Scientist: The target is a bacterial DUF4314 domain-containing protein: MELEVGDSVIVKTGVVDPDFGFDIGGWQGRVKEVDDDDMVFIAWDSVTLQQMGLDLIIRCENENLDWQVMTLWQTEVEKTMSRDSKKDVISATSVLKLEIIDDPRFNAYQ

The starting minibinder is: MELFRSEYENLRGLRIEFYQEGDEAVVRVREGDRERVVRARVEDIESPEDVLALLREVMERAGAPEPSGINSIARDFYREFKRGLAEAQ

This is the structural model for those sequences.
């Protein structure tokens, strides 16, 4: 299977986040970059963003890590049908950014 | 000419840079007055695990807690490294 920029993908069952170890199987997004060797850079779709959980997003913000994207192995994902639009992603991101600011776990030093 | 340069900085003030000097890749960590550097040959970096090993080595030499996102940082640095090298060809 060959991935291209713009493809919709789903993360395979059993895959975990490389830093925090939680299950990311079933997360979906769009390919932003493809490494010709073995890596893929994914921007999460609106449904995944809404299911991600504010605890994780705040941990990323406090560590200056981008919760909207992830680099995975190409073998960890499969092509799938798109389930949202890019406008949906922008809307979901905007809502989440407002929720982050109001959360007491968010570091005010940012 | 420098083909890649990546940076990470967190709110604690930890700064990690990954960049080219000649035929070497350099990982530099700075936090406060503390600074440490590790090096590898660019041609020896073949995977994100190679970058991760450099990151862990420099953090160990610095005697500082490694960032909790160190795997993501390594993957991002490696991706940017590969992109920089590919654009030079």
């Amino acid at each position: 299977m060959e991935l291209e920029v713009g493809d919709s993908v789903i993360v395979k069952t059993g895959v975990v986040d490389p830093d925090f170890g939680f299950d990311i199987g079933g997360w979906q997004g769009r390919v932003k970059e493809v490494d010709d060797d073995d890596m893929v850079f994914i921007a999460w779709d609106s449904v995944t963003l809404q299911q991600m959980g504010l605890d994780l997003i705040i941990r990323c913000e406090n560590e200056n890590l981008d919760w909207q994207v992830m680099t995975l192995w190409q073998t960890e994902v499969e092509k799938t049908m798109s389930r949202d639009s890019k406008k949906d992603v922008i809307s979901a991101t905007s809502v989440l950014k407002l929720e982050i600011i109001d959360d007491p776990r968010f570091n005010a030093y940012q | 000419m420098e083909l890649f340069r990546s940076e990470y900085e967190n709110l604690r003030g930890l700064r990690i840079e990954f960049y080219q000097e000649g035929d070497e890749a350099v990982v530099r960590v700075r936090e406060g007055d503390r600074e440490r550097v590790v090096r590898a040959r660019v041609e020896d970096i073949e995977s994100p695990e190679d970058v991760l090993a450099l990151l862990r080595e420099v953090m160990e030499r610095a005697g500082a807690p490694e960032p909790s996102g160190i795997n993501s940082i390594a993957r991002d640095f490696y991706r940017e490294f590969k992109r920089g090298l590919a654009e030079a060809q």

All structures and binding effects here are predicted rather than measured. What do p.Tyr8Lys and p.Arg79Ile do to the binder?

Colleague: Predicted binding is much weaker. Lys8 loses tyrosine's hydrogen bond to the backbone of target Glu63. Ile79 packs against target Met39, Val40 and Phe41 but cannot keep arginine's salt bridge to Glu33. Either loss could be responsible.

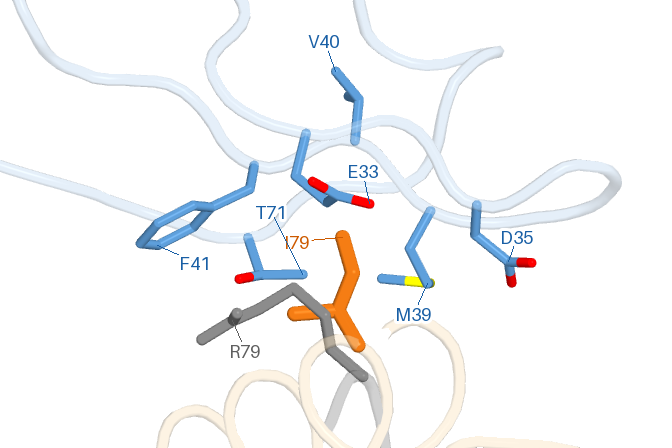
p.Arg79Ile near target Glu33, Met39 and Phe41, with the old side chain gray, the new orange and target residues blue. Dashes in these pictures mark polar contacts in a single prediction; a bond that most other predictions lack is treated as absent in the text.

Scientist: What about p.Glu9Asp with p.Arg75Trp?

Colleague: This mutant ranks far lower. Asp9 keeps the backbone hydrogen bond to target Asn64 and adds another. On the binder's second helix, Trp75 reaches target Leu72 and Trp73 but gives up arginine's contact with Pro18 and hydrogen bond to the Thr71 backbone. Neighboring binder residues 70 and 71 also lose hydrogen bonds, suggesting the bulky ring fits poorly.

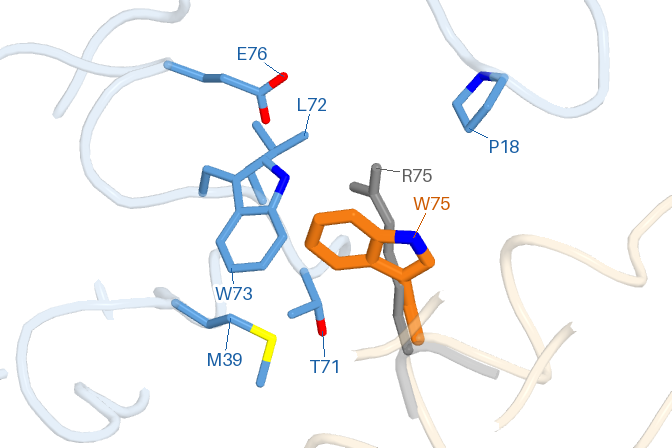
p.Arg75Trp beside target Pro18, Thr71 and Trp73.

Scientist: And p.Ser68Pro with p.Lys82Arg?

Colleague: They are predicted to be tolerated, with no gain, so the starting design stays. Pro68 rests on target Glu63, which serine only grazes. Arg82 keeps the positive charge, bridging to target Asp37 as well as Asp35.

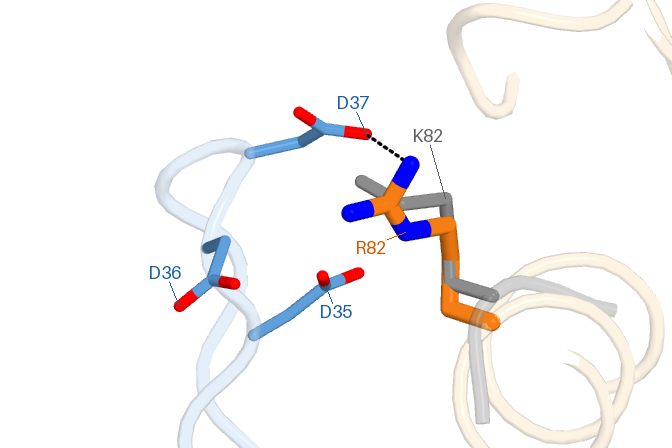
p.Lys82Arg with target Asp35, Asp36 and Asp37.

Scientist: How do p.Gly69Ser and p.Lys82His fare?

Colleague: They are expected to hurt badly. Ser69 gains packing on target Leu65, but the mostly uncharged His82 merely touches target Asp37, and the Asp35 salt bridge disappears. Losing that charge, or glycine's flexibility in the loop, may explain it.

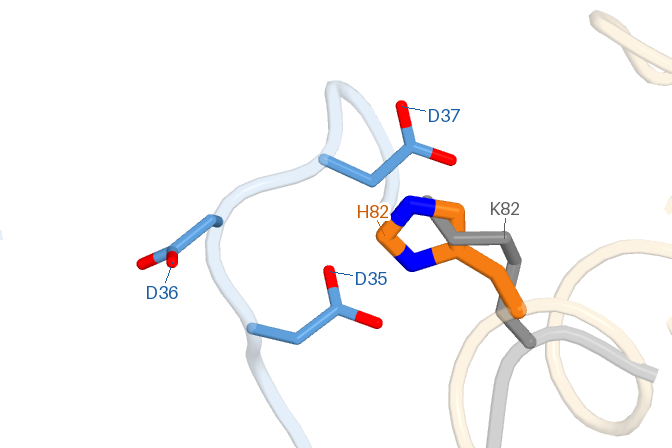
p.Lys82His with target Asp35, Asp36 and Asp37.

Scientist: What happens with p.Leu11Pro and p.Ser68Pro?

Colleague: Predicted binding is stronger, and this becomes the running best. Loop residue 11 stays on target Asn62 and trades Asn107 and Gln110 for Glu63 and Tyr109. Pro68 again meets Glu63, while binder Arg12 gains a salt bridge to it and a hydrogen bond to the Asn62 backbone. The prolines may steady their loops. Pro68 brings no gain alongside Arg82, which points toward Pro11 without isolating it.

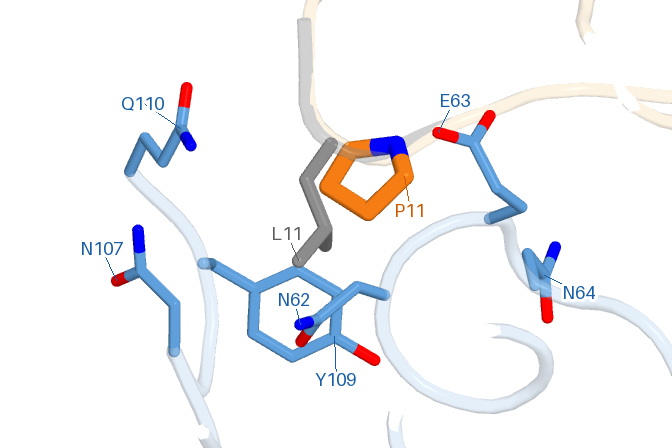
p.Leu11Pro near target Asn62, Glu63 and Tyr109.

Scientist: On that background, what of p.Glu49Leu and p.Tyr78Pro?

Colleague: The pair is predicted to be severely damaging, and no reliable bound arrangement emerges. The original residues only brush the target, Glu49 at Trp73 and Tyr78 at Asp35 and Asp38. Proline lacks the backbone NH a helix needs, so it plausibly disrupts the binder's second helix.

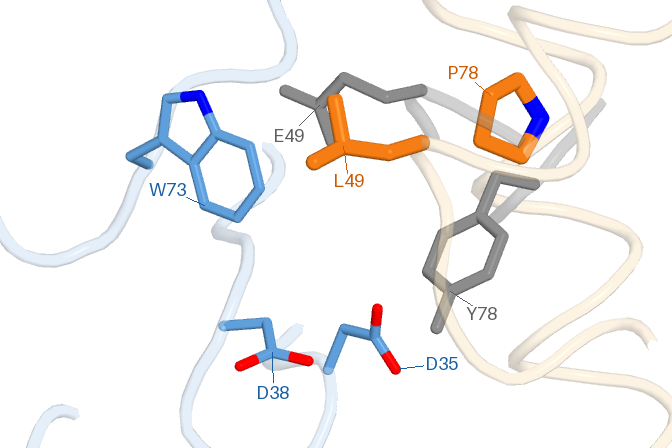
p.Glu49Leu and p.Tyr78Pro laid onto the earlier design's pose, near target Trp73, Asp35 and Asp38.

Scientist: And p.Arg12Lys with p.Arg83Leu?

Colleague: That ranks lower. Although still positive, Lys12 holds neither of arginine's links to target Asn62 and Glu63. Leu83 swaps a salt bridge with target Glu33 for packing on Asp35, a poor chemical match for a hydrophobic side chain.

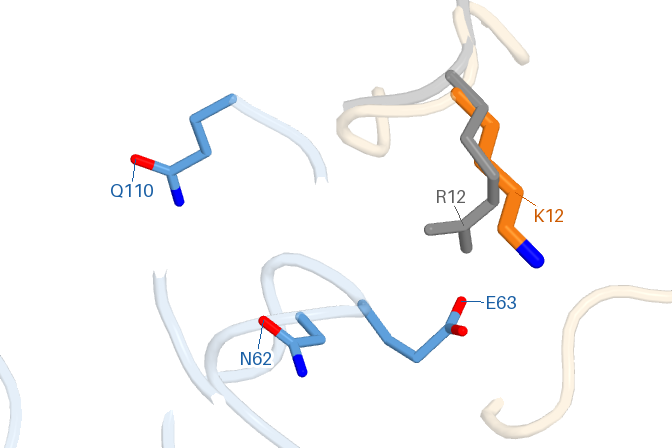
p.Arg12Lys near target Asn62 and Glu63.

Scientist: What do p.Glu9Lys and p.Glu49Leu do?

Colleague: They are expected to hurt. Lys9 keeps the backbone hydrogen bond to target Asn64, but binder Arg12 loses both its links, and Leu49 loses the faint touch on target Trp73. Lys9 might repel Arg12, though the contacts don't settle the cause.

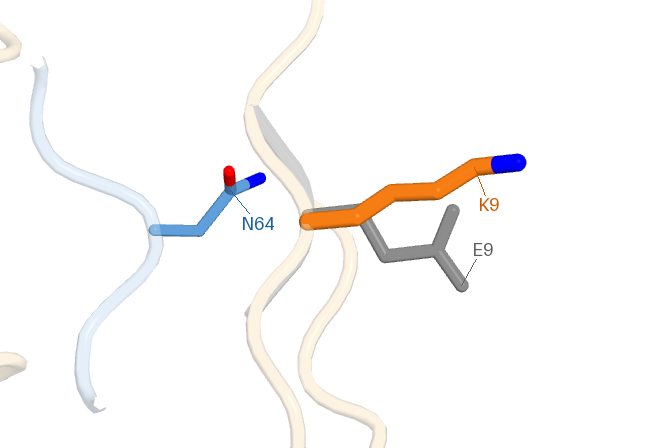
p.Glu9Lys beside target Asn64.

Scientist: How about p.Ile70Leu with p.Lys82Glu?

Colleague: Predicted binding is far weaker. Leu70 makes a backbone hydrogen bond to target Asp19, which isoleucine scarcely contacts here. Glu82, however, replaces salt bridges to target Asp35 and Asp36 with a negative charge beside Asp35, so repulsion is the likely problem.

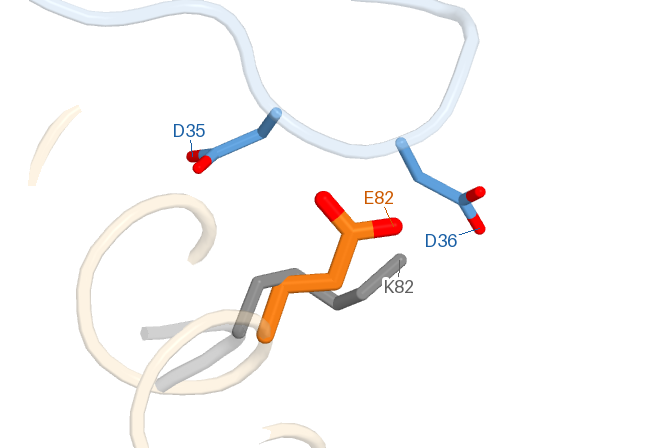
p.Lys82Glu facing target Asp35 and Asp36.

Scientist: And p.Pro11His with p.Pro48Ile?

Colleague: The mutant ranks lower. On the binder's first helix, Ile48 covers target Met39 and Trp73 as proline does. His11 hydrogen-bonds to the backbone of target Glu61 and Ala108 but abandons proline's packing on Asn62, Glu63 and Tyr109, which may matter more.

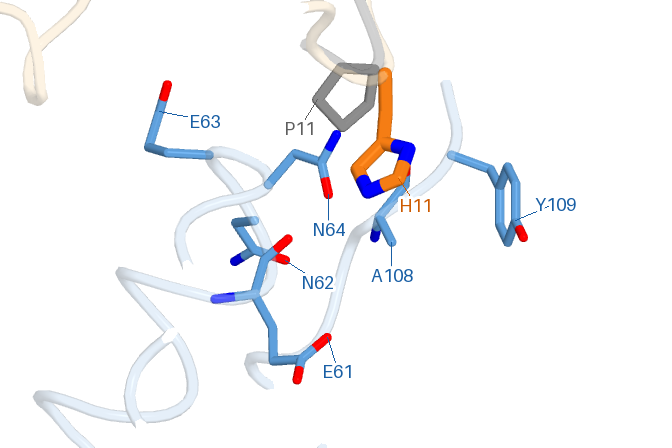
p.Pro11His among target Glu61, Asn62, Glu63, Ala108 and Tyr109.

Scientist: What comes of p.Glu9Asp and p.Asn71Ile?

Colleague: They are predicted to be tolerated, leaving the running best unchanged. Asp9 keeps its backbone bond to target Asn64. Ile71 loses asparagine's side-chain hydrogen bonds but retains packing on target Pro18 and the backbone bond to Asp19. Binder Arg12 also loses its links, so those seem dispensable here. Tolerance of Asp9 casts suspicion on Trp75 in their earlier pairing.

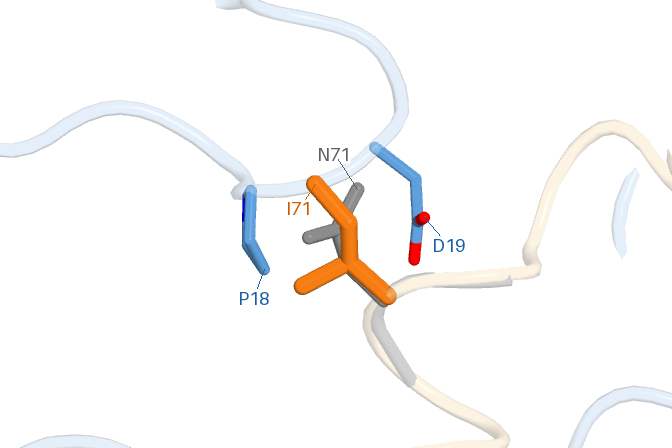
p.Asn71Ile beside target Pro18 and Asp19.

Scientist: What about p.Pro11Val with p.Arg79Lys?

Colleague: They are expected to hurt considerably. Val11 only skims target Asn62, Asn107 and Gln110, losing proline's packing. Lys79 preserves the contacts with target Glu33 and Phe41, although binder Lys82 loses its bridge to Asp36. The contacts only partly explain so large a drop.

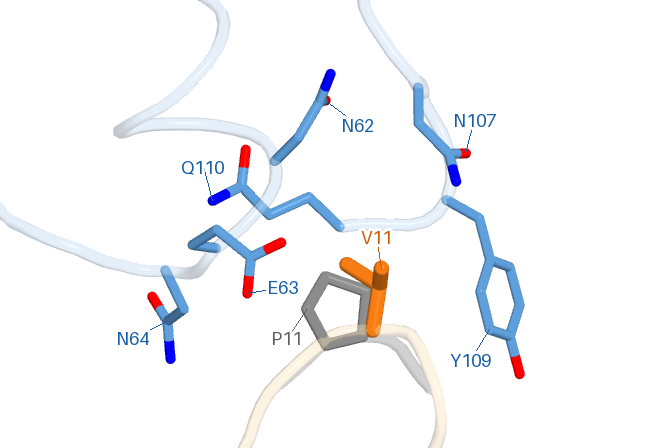
p.Pro11Val near target Asn62, Asn107 and Gln110.

Scientist: And p.Pro48Gln with p.Asp76Asn?

Colleague: The ranking is essentially unchanged, and neither is kept. Gln48 packs on target Met39 and Trp73 just as proline does, while Asn76, like aspartate, hardly reaches target Thr71.

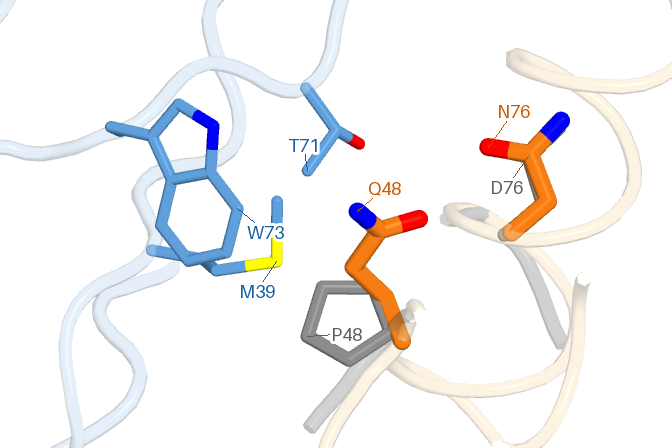
p.Pro48Gln and p.Asp76Asn with target Met39, Thr71 and Trp73.

Scientist: How do p.Met1His and p.Ala86Lys fare?

Colleague: Predicted binding stays about level, so the running best stands. Neither position makes lasting contact with the target, before or after.

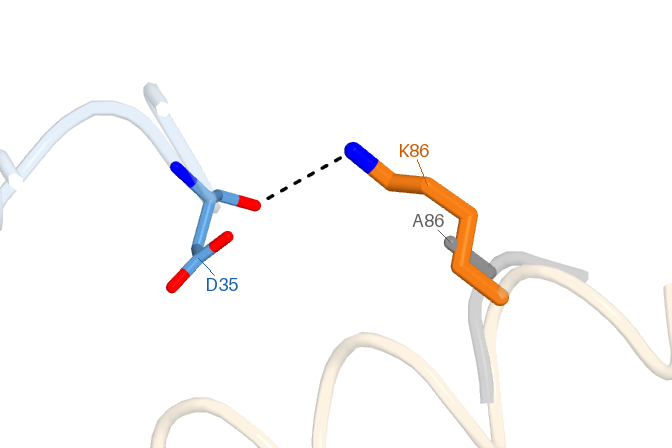
p.Ala86Lys with target Asp35.

Scientist: What of p.Arg75Ala with p.Lys82Asn?

Colleague: They are predicted to be highly damaging, with no dependable placement of the binder. Alanine is too short to replace arginine against target Pro18, Met39 and Thr71, and neutral asparagine cannot form salt bridges to Asp35 and Asp36. Two anchors probably go at once.

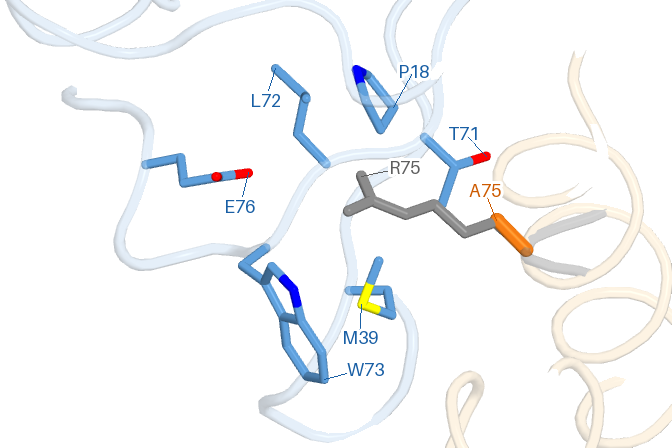
p.Arg75Ala laid onto the earlier design's pose, near target Pro18, Met39 and Thr71.

Scientist: And p.Tyr8His with p.Arg75Val?

Colleague: This ranks much lower. His8 touches target Asn64 but loses the hydrogen bond to the Glu63 backbone. Val75 reaches only target Thr71, without hydrogen bonding. Both replacements seem too short for the original contacts.

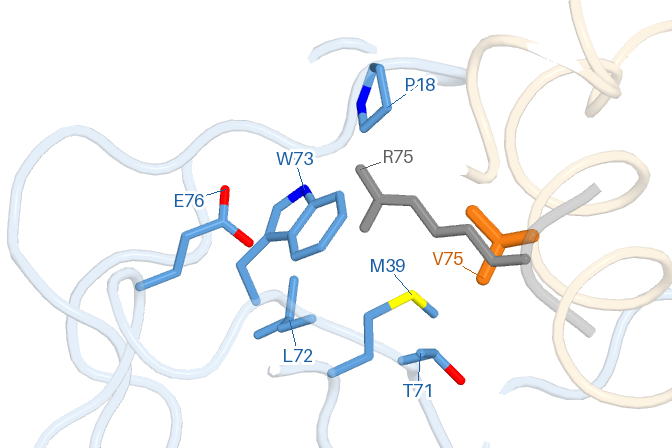
p.Arg75Val near target Pro18, Met39 and Thr71.

Scientist: What do p.Pro11Met and p.Arg12Gly do?

Colleague: Predicted binding weakens. Met11 keeps only target Tyr109, and Gly12 has no side chain to offer Asn62 or Glu63. The binder loop probably becomes floppier too.

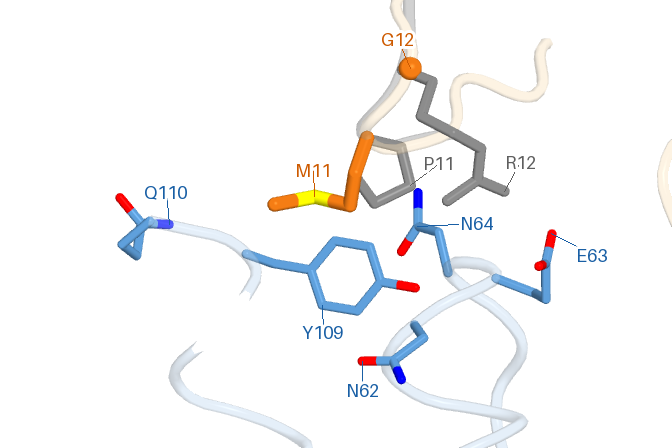
p.Pro11Met and p.Arg12Gly near target Asn62, Glu63 and Tyr109.

Scientist: How about p.Asn71Val with p.Ser72Thr?

Colleague: They are predicted to be advantageous, and both join the running best. Val71 gives up asparagine's side-chain hydrogen bonds but packs on target Asp19 as well as Pro18, keeping its backbone bond to Asp19. Thr72 retains serine's backbone and side-chain bonds to Asp19. The branched pair may fit more snugly, though neither can be credited alone.

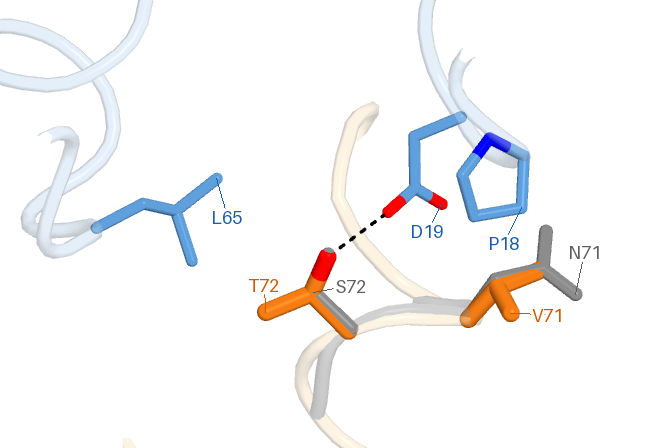
p.Asn71Val and p.Ser72Thr beside target Pro18, Asp19 and Leu65.

Scientist: And p.Tyr8Arg with p.Thr72Ser?

Colleague: The mutant ranks far lower. Arg8 loses tyrosine's packing and hydrogen bond at target Glu63. Ser72 keeps both bonds to target Asp19, so losing tyrosine is the likelier cause.

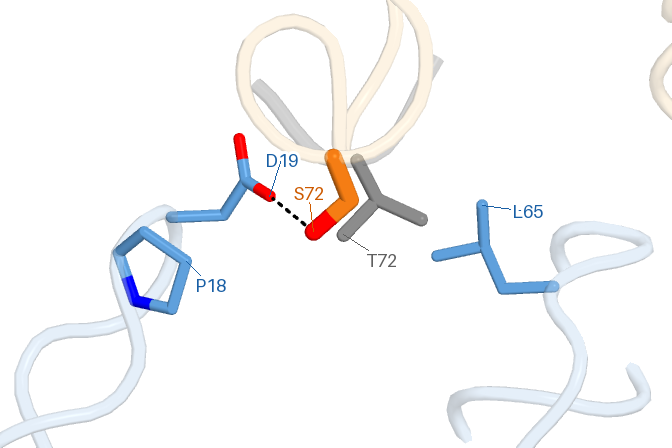
p.Thr72Ser beside target Pro18, Asp19 and Leu65.

Scientist: Which design comes out best overall?

Colleague: The one carrying p.Leu11Pro, p.Ser68Pro, p.Asn71Val and p.Ser72Thr, which ranks above the start and has a confidently predicted interface: MELFRSEYENPRGLRIEFYQEGDEAVVRVREGDRERVVRARVEDIESPEDVLALLREVMERAGAPEPPGIVTIARDFYREFKRGLAEAQ

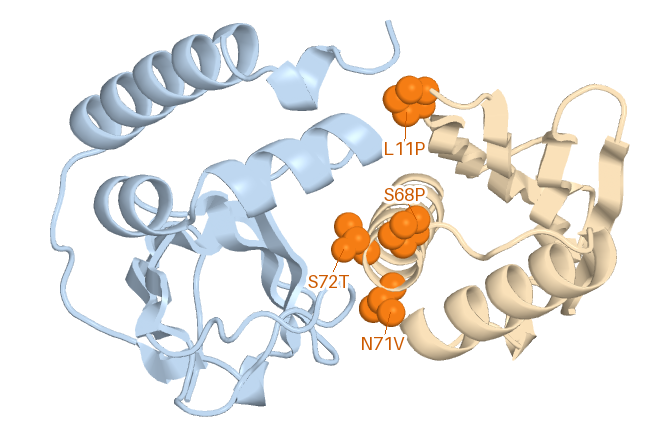
The final complex, with the target pale blue, the binder pale orange and side chains differing from the start as orange spheres.

Scientist: So what does this target want from a binder?

Colleague: The predictions favor positive charge along the second helix: Arg79 and Arg83 facing target Glu33, and lysine or arginine at 82 facing the Asp35 to Asp37 loop. Arg75 supplies length and hydrogen bonding across target Pro18, Met39 and Thr71. At the helix's start, backbone bonds to target Asp19 go well with a small branched residue at 71 and a hydroxyl at 72.

Around target Asn62 to Asn64, they favor Tyr8, an acidic residue at 9, Pro11 and Arg12, with Pro68 nearby. Position 48 covers target Met39 and Trp73 with either proline or glutamine.

Since the mutations come in pairs, individual blame is uncertain, but the predictions argue against replacing Tyr8, Pro11 or Arg75, removing or reversing the charge at 82, and putting proline in the middle of the second helix.